# Reshaping an antibody Fv against a DUF3006 protein

The target is a DUF3006 family protein from Natronomonas, and this sequence may represent just one domain of it. The site lies mainly on β-strands and their connecting loops, where acidic side chains mix with hydrophobic ones.

Target sequence: MTLLSGSAVAADAGDTAVVDQVGEEYALIFVEEGGQQEGRLVETTELPEEGRHANAVLREVDGEWTYDEAETERRYEAAQSRFDELSEDL

Starting Fv: VH: QVQLQESGPGLVKPSQTLSLSCTVSGGSIILSDFSLSWIRQYPGKGLEWIGYINPNGRPIYNPSLKSRITISQHTSENQFSLKLNSVTVADTAVYYCARQLLLYDDSGDDNIWGQGTMVTVSS VL: QSVLTQPPSASGSPGQSVTISCTGTSSDIGEYGYFSWYQHHPGKAPKLIISEDSSRLSGVPDRFSGSKSGNTASLTVSGLQAEDEAEYYCSSLERSPLLVFGGGTKLTVL

Modelled complex:
Amino acid sequence: MTLLSGSAVAADAGDTAVVDQVGEEYALIFVEEGGQQEGRLVETTELPEEGRHANAVLREVDGEWTYDEAETERRYEAAQSRFDELSEDL
Amino acid sequence: QVQLQESGPGLVKPSQTLSLSCTVSGGSIILSDFSLSWIRQYPGKGLEWIGYINPNGRPIYNPSLKSRITISQHTSENQFSLKLNSVTVADTAVYYCARQLLLYDDSGDDNIWGQGTMVTVSS
Amino acid sequence: QSVLTQPPSASGSPGQSVTISCTGTSSDIGEYGYFSWYQHHPGKAPKLIISEDSSRLSGVPDRFSGSKSGNTASLTVSGLQAEDEAEYYCSSLERSPLLVFGGGTKLTVL
């Protein structure tokens, strides 16, 4: 064994998560793992400050969640376009 | 003032699929910050969370029921639905829909439940 | 087995206090989340009254209070009034299943 041979550093992509709700102490996020989504309760302080809001998209980098502003905006725009197409009742 | 109302059959035969709808009035289900939940209450027993669907249309299910349930949005009707496959007598319960903010919020309007609808599974 | 255990019933006279307990019976219940309390009058929708162990929701009278010690949450209703007669459910937000409810306690005002 050598600690330097660490196969744990293989080029695996980190998980993506979407913030569902943010409370004072805890936040609820959906983690996207292998094409599935899993709800997790995490401490709010584990989230980047920019991502402490509903629908924020997070990326796991080196064991920490980072805010993905571009993907957050892309998903918001896609959802808004779908809503506009579906809201003829108004 | 947001209101929720469950609708669907009161009687379902074993092995069939239970289908329920929840109509939301006084607010939109798409642009809400809230999760839309299904919960049931067995006769003489406590409540069981079935699952919810978030504003982006992503469901999360109770693992004990995951293989049999589907929760969906029907945004043109401002509704969301529950389908529970392969029902048995053990699925007899009052079914509630709810709009929830599961984490603390100081607004009393954030956790609104419907009145419930009784579903009996019987031959 | 992840369950929340409540006494099936509780009672008190008008003006007295009653405390309803809610205890997680597995290592995963009550360690990772916080407790909430719902009031349910028969024929009506359940109503969330306490969240985050002790935080009263807007419009809930001060005589309702919540606390937590270890794996046990408590709801205390002081100054009992006839309208407090209802079923009370605790719940806990957990990693899995995400939301767990207790079996309920029927509170009778004597």
């Amino acid at each position: 064994m050598t600690l330097l041979s660490g196969s744990a550093v293989a080029a695996d992509a980190g998980d993506t998560a979407v913030v569902d709700q943010v409370g004072e102490e805890y936040a609820l996020i959906f983690v996207e793992e292998g094409g599935q989504q899993e709800g997790r309760l995490v401490e709010t302080t584990e989230l980047p400050e920019e991502g402490r809001h509903a629908n924020a998209v997070l990326r796991e980098v080196d064991g920490e969640w980072t805010y993905d502003e571009a993907e957050t905006e892309r998903r918001y725009e896609a959802a808004q376009s779908r809503f506009d197409e579906l809201s003829e009742d108004l | 003032q947001v209101q929720l109302q469950e609708s669907g059959p009161g009687l379902v035969k074993p092995s069939q699929t239970l289908s329920l709808s929840c109509t939301v009035s006084g607010g939109s289900i798409i642009l809400s910050d809230f999760s839309l939940s299904w919960i049931r209450q067995y006769p003489g027993k406590g409540l069981e969370w079935i699952g919810y669907i978030n504003p982006n249309g992503r469901p999360i299910y109770n693992p004990s029921l995951k293989s049999r349930i589907t929760i969906s949005q029907h945004t043109s009707e401002n509704q969301f639905s529950l389908k529970l496959n392969s029902v048995t007598v053990a699925d007899t319960a009052v079914y509630y829909c709810a709009r929830q903010l599961l984490l603390y919020d100081d607004s009393g309007d954030d956790n609104i439940w419907g009145q419930g609808t009784m579903v009996t599974v019987s031959s | 087995q992840s369950v929340l255990t409540q006494p099936p019933s509780a009672s008190g006279s008008p003006g007295q206090s009653v405390t309803i307990s809610c205890t997680g019976t597995s290592s995963d219940i009550g360690e990772y989340g916080y407790f909430s309390w719902y009031q349910h009058h028969p024929g009506k929708a359940p109503k969330l009254i306490i969240s985050e162990d002790s935080s009263r929701l807007s419009g809930v009278p001060d005589r309702f209070s919540g606390s937590k010690s270890g794996n046990t949450a408590s709801l205390t209703v002081s100054g009992l009034q006839a309208e407090d007669e209802a079923e009370y459910y605790c719940s806990s937000l957990e990693r899995s299943p995400l939301l767990v409810f207790g079996g309920g306690t029927k509170l009778t005002v004597l």

None of these antibodies has been made or assayed, so every structure and binding effect is a prediction. Numbering is sequential along each chain. Antibody residues are labelled VH or VL, and unlabelled residues are the target's. Each mutant is built on and compared with the current lead, the best design so far.

## VL L93F

VL Leu93, in CDR-L3, rests against Leu41. Grafting L93F onto the current lead leaves its predicted grip about the same, so leucine stays. The pose shifts, but phenylalanine also meets Leu41, suggesting that either hydrophobic side chain can serve.

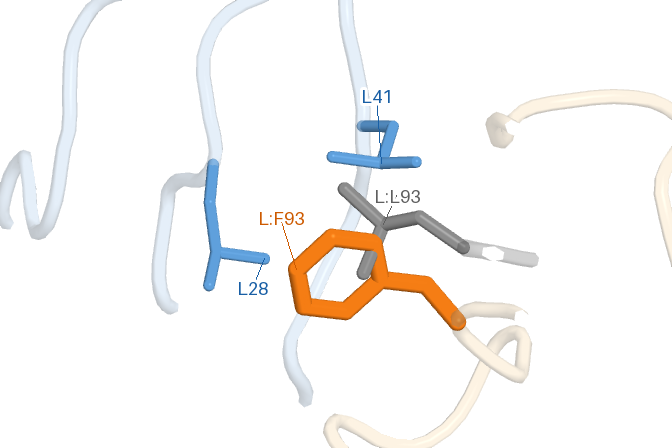
VL L93F near Leu28 and Leu41, with the old side chain gray, the new one orange and target residues blue. Throughout, dashed lines are the polar contacts of just the one model drawn; some don't hold up in repeat predictions, and the text doesn't count them.

## VH L103V

VH Leu103, in CDR-H3, hydrogen-bonds to Gln21 through its backbone and touches Gln21, Val22, Gly23, Tyr26 and Ala27. As far as predicted binding goes, L103V is beneficial, and this mutant becomes the current lead. In a shifted pose, valine keeps only the packing against Gln21, Val22 and Gly23. Fewer contacts do not explain the gain, though a compact side chain may let the loop settle better.

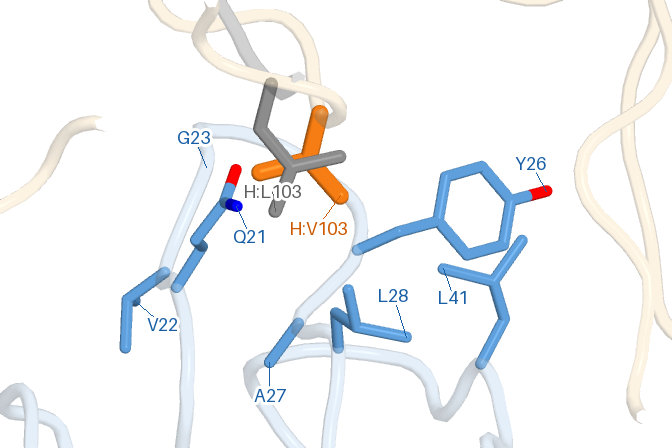
VH L103V beside Gln21, Val22, Gly23, Tyr26 and Ala27.

## VL R95Y

VL Arg95, in CDR-L3, forms a salt bridge with Glu38 but also lies near the like-charged Arg40. The R95Y mutant is expected to bind about as well as the current lead and is set aside. Tyrosine still touches Glu38 as the pose moves. Losing an attraction and a repulsion together may roughly cancel.

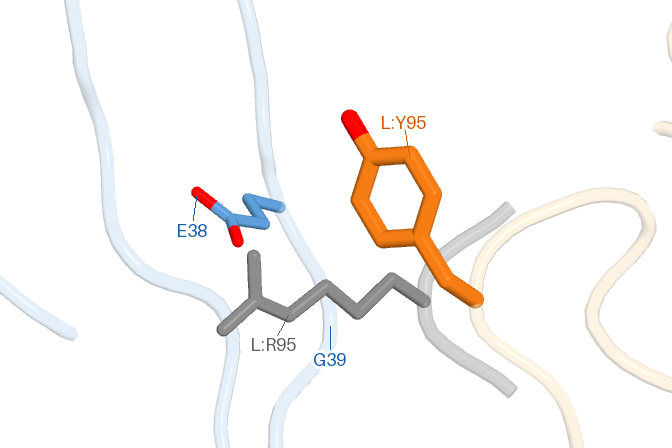
VL R95Y beside Glu38 and Gly39.

## VH G57Q

VH Gly57, in CDR-H2, only grazes Arg82. Bearing G57Q, the antibody binds with much the same predicted strength, so glycine remains. Glutamine hydrogen-bonds to Asn55, but VH Asn56 loses its own bond to that residue, apparently an even trade.

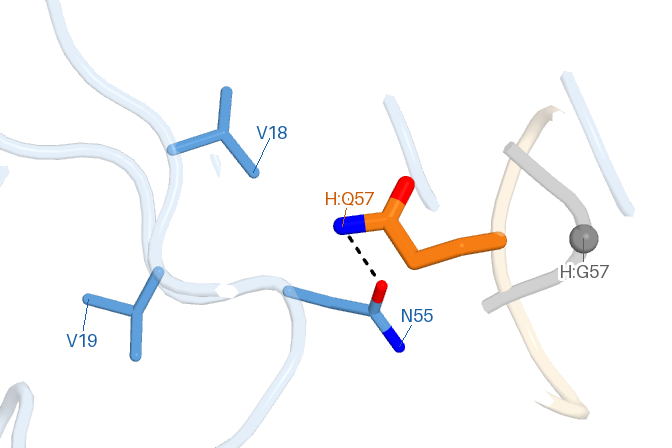
VH G57Q near Val18, Val19 and Asn55, with the old antibody overlaid on the new pose.

## VH Y61L

VH Tyr61, in CDR-H2, has no lasting contact with the target. Introducing Y61L leaves the modelled grip essentially unchanged, and the replacement is dropped. Leucine finds no partner either, which probably explains the indifference.

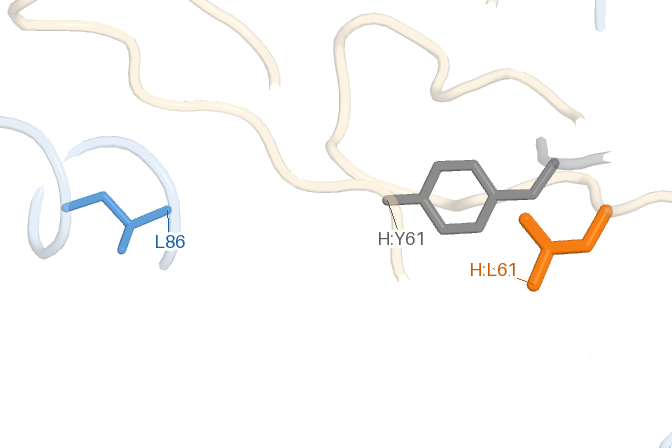
VH Y61L with Leu86.

## VH L102F and VH V103L

In CDR-H3, VH Leu102 touches Gln21 and bonds to it through the backbone, while VH Val103 lies along Gln21, Val22 and Gly23. For predicted binding, L102F with V103L is detrimental, and neither is kept. Phenylalanine preserves the Gln21 contacts. The restored leucine regains its backbone bond to Gln21 but trades Val22 and Gly23 for Ala27 and Leu28 in a shifted pose. The loss fits the earlier preference for valine, although phenylalanine may share the blame.

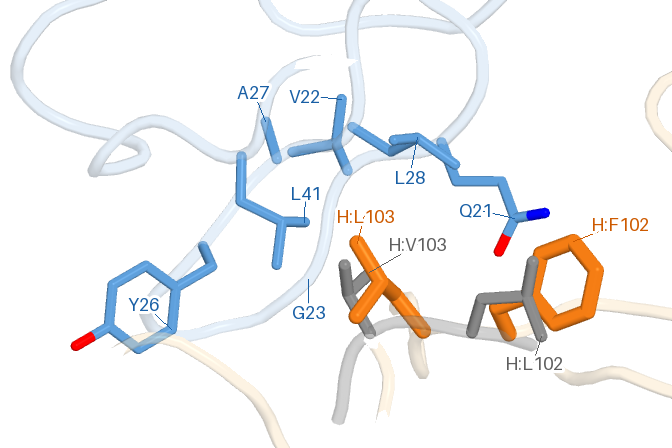
VH L102F and VH V103L near Gln21, Val22, Gly23, Ala27 and Leu28.

## VH I60L and VL P97G

VH Ile60, in CDR-H2, leans on Phe30, while VL Pro97, in CDR-L3, makes no persistent contact. The mutant with I60L and P97G is predicted to bind more avidly and becomes the current lead. Leucine stays on Phe30, and glycine just brushes Leu28. As the pose shifts, VL Tyr34 gains a hydrogen bond to Glu25 and VL Arg95 pairs backbone to backbone with Leu41, while VL Leu98 leaves Leu28. A more flexible CDR-L3 or a better fit on Phe30 could be responsible, but the two replacements cannot be separated.

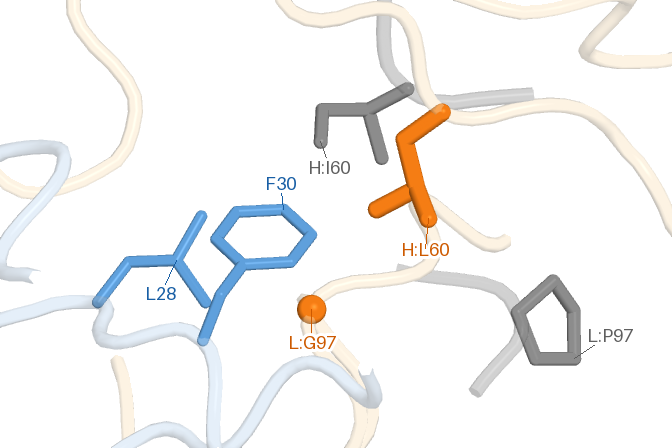
VH I60L and VL P97G near Leu28 and Phe30, with the old antibody overlaid on the new pose.

## VH Y52R

VH Tyr52, in CDR-H2, now only skims Gln21 and Leu28. With Y52R, the computed binding strength is about the same, so tyrosine stays. Arginine forms a salt bridge with Asp20 and lies against Phe30. The cost of stripping water from the charges may offset their attraction.

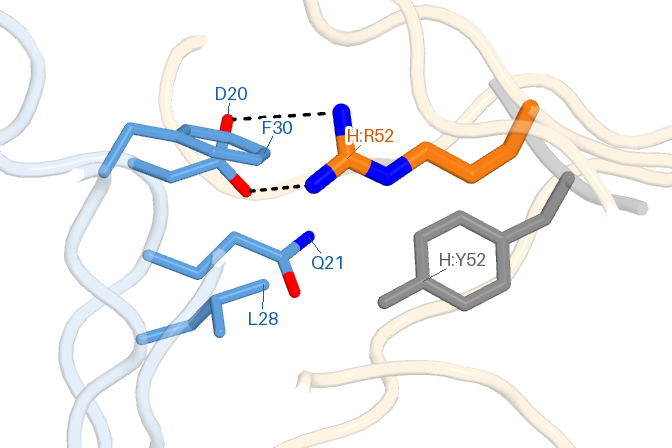
VH Y52R among Asp20, Gln21, Leu28 and Phe30.

## VL Y32E

VL Tyr32, in CDR-L1, nestles against Tyr26 and Leu41. Grafting Y32E onto the current lead loosens its predicted grip, and the mutant is discarded. Glutamate hardly reaches Leu41, and VL Tyr34 loses Glu25. The likely cost is the missing ring on a hydrophobic patch, perhaps compounded by negative charge near Glu43 and Glu46.

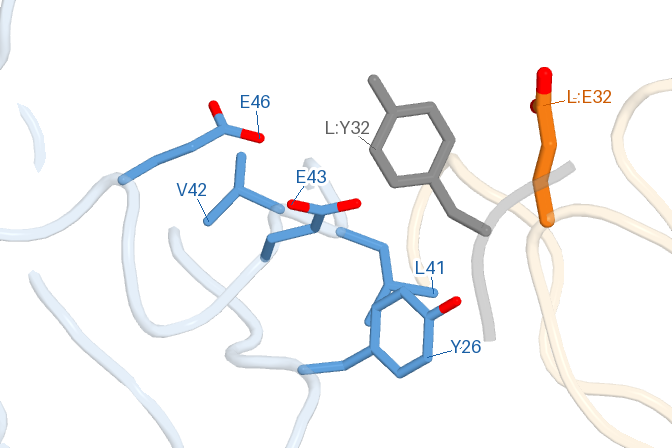
VL Y32E near Tyr26, Leu41, Glu43 and Glu46.

## VH N54K

VH Asn54, in CDR-H2, sits against Asp20 and hydrogen-bonds to it. In the model, N54K is detrimental to binding, so asparagine is retained. Lysine makes a salt bridge with Asp20, but VH Asn56 loses its bond to Asn55 and VH Arg58 comes off Phe30. The longer side chain seems to unsettle its neighbours by more than the charge pair repays.

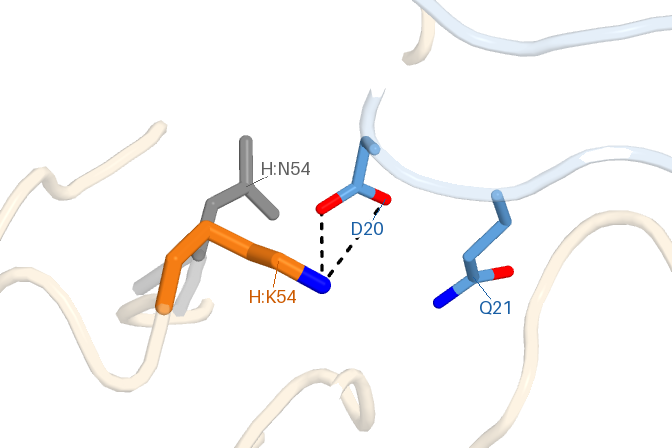
VH N54K beside Asp20 and Gln21, with the old antibody overlaid on the new pose.

## VL Y32L and VL E94Y

VL Tyr32 covers Tyr26 and Leu41, whereas VL Glu94, in CDR-L3, has only a glancing contact with Leu41. The mutant with Y32L and E94Y is expected to bind less avidly than the current lead and goes no further. The pose shifts, leucine makes no stable contact, and the new tyrosine merely grazes Leu41. E94Y may contribute, but both mutants lacking VL Tyr32 fare worse, suggesting that its ring matters.

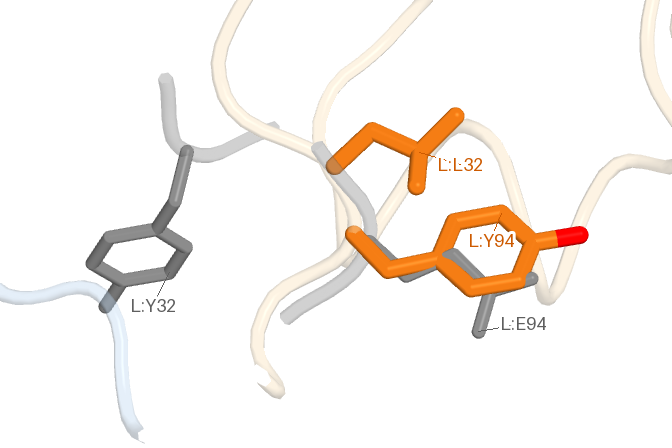
VL Y32L and VL E94Y, with the old antibody overlaid on the new pose and no target residue close enough to draw.

## VH Y104P and VH D105S

In CDR-H3, VH Tyr104 lightly touches Val22 and Gly23, and VH Asp105 lies against the like-charged Glu24. Bearing Y104P and D105S, the antibody binds with essentially unchanged predicted strength, and neither is adopted. Both new residues only skim this stretch of the target. Relief of repulsion may be balanced by lost packing.

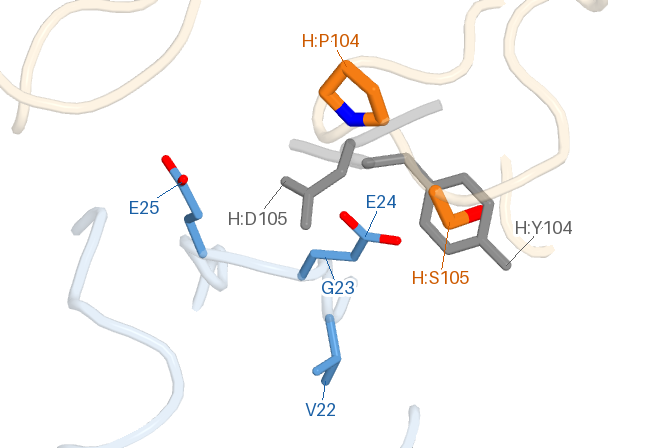
VH Y104P and VH D105S near Val22, Gly23, Glu24 and Glu25.

## VL L93E and VL R95M

VL Leu93 rests on Leu41, and VL Arg95 hydrogen-bonds to the same residue backbone to backbone. Grafting L93E and R95M onto the current lead greatly loosens its predicted grip, so both are rejected. The mutant has no reliable docked position from which to read contacts. Since phenylalanine at VL 93 and tyrosine at VL 95 were tolerated in earlier leads, a charge against Leu41 is the likelier cause, though it is not tested alone.

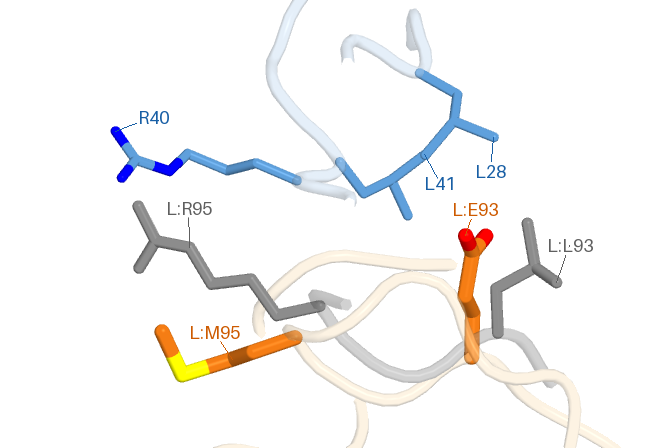
VL L93E and VL R95M near Leu28, Arg40 and Leu41, with the mutant overlaid on the current lead's pose.

## VL Y34N

VL Tyr34, in CDR-L1, hydrogen-bonds to Glu25 and touches both Glu25 and Tyr26. As far as predicted binding goes, Y34N is neutral, and tyrosine stays. Asparagine scarcely reaches Glu25, so the lost contacts apparently contribute little.

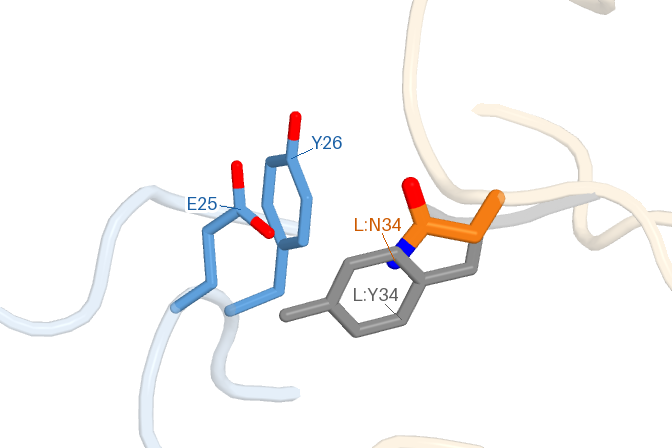
VL Y34N beside Glu25 and Tyr26.

## VL S96H

VL Ser96, in CDR-L3, brushes Leu28, Gly39 and Arg40. The S96H mutant is expected to bind about as well as the current lead and is not carried forward. Histidine hydrogen-bonds to Glu38, but that bond may be little better than one to water.

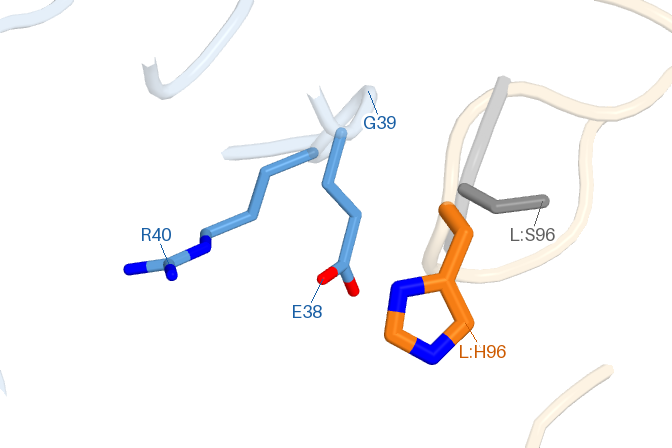
VL S96H near Glu38, Gly39 and Arg40.

## VH P59T

VH Pro59, in CDR-H2, has no regular contact with the target. Bearing P59T, the antibody is predicted to bind more strongly, and this mutant becomes the current lead. Threonine just reaches Phe30, and VH Val103 gains contact with Ala27. These small changes hardly explain the gain, though removing proline's backbone constraint may help the loop settle.

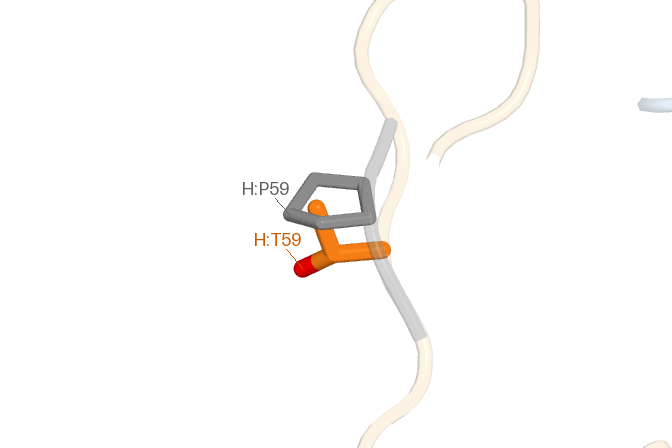
VH P59T, with no target residue close enough to draw.

## The resulting Fv and what the target favors

The best design carries VH P59T, VH I60L, VH L103V and VL P97G. It is predicted to bind far better than the starting Fv, although its modelled interface is only moderately certain.

Final Fv: VH: QVQLQESGPGLVKPSQTLSLSCTVSGGSIILSDFSLSWIRQYPGKGLEWIGYINPNGRTLYNPSLKSRITISQHTSENQFSLKLNSVTVADTAVYYCARQLLVYDDSGDDNIWGQGTMVTVSS VL: QSVLTQPPSASGSPGQSVTISCTGTSSDIGEYGYFSWYQHHPGKAPKLIISEDSSRLSGVPDRFSGSKSGNTASLTVSGLQAEDEAEYYCSSLERSGLLVFGGGTKLTVL

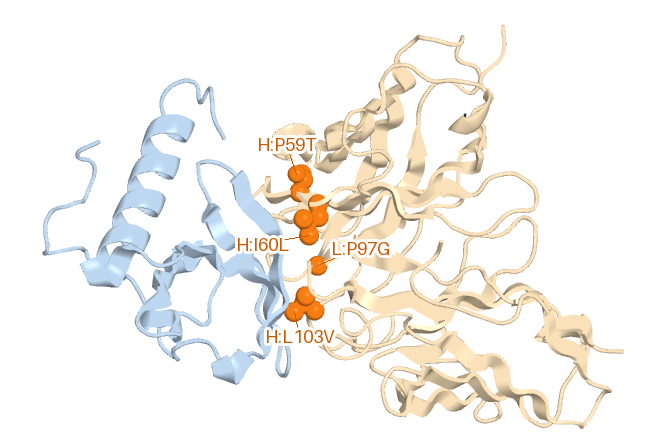
The whole final complex, with the target pale blue, the antibody pale orange and side chains that differ from the start as orange spheres.

On the light chain, the predictions favor covering Tyr26 and Leu41, with tyrosine at VL 32 and a hydrophobic residue at VL 93. Acidic side chains are best avoided at both positions, although the evidence at VL 93 comes from a double replacement. VL Arg95 adds a backbone bond to Leu41.

In CDR-H2, the predictions favor a small, neutral hydrogen-bonding residue facing Asp20, with asparagine preferred to lysine at VH 54. VH Asn56 bonds to Asn55, VH Arg58 pairs with Asp20 while touching Val18 and Phe30, and VH Leu60 supplies aliphatic contact with Phe30. In CDR-H3, compact valine is preferred to leucine at VH 103, beside Gln21 and Ala27, and VH Tyr104 ends up lying along Gln21, Val22 and Gly23.

Both improvements outside CDR-H3 involve removing a proline, at VH 59 alone and at VL 97 with a second replacement, which hints that loop freedom helps. Simply adding a salt bridge to Asp20, or a hydrogen bond to Asn55 or Glu38, brings no predicted gain.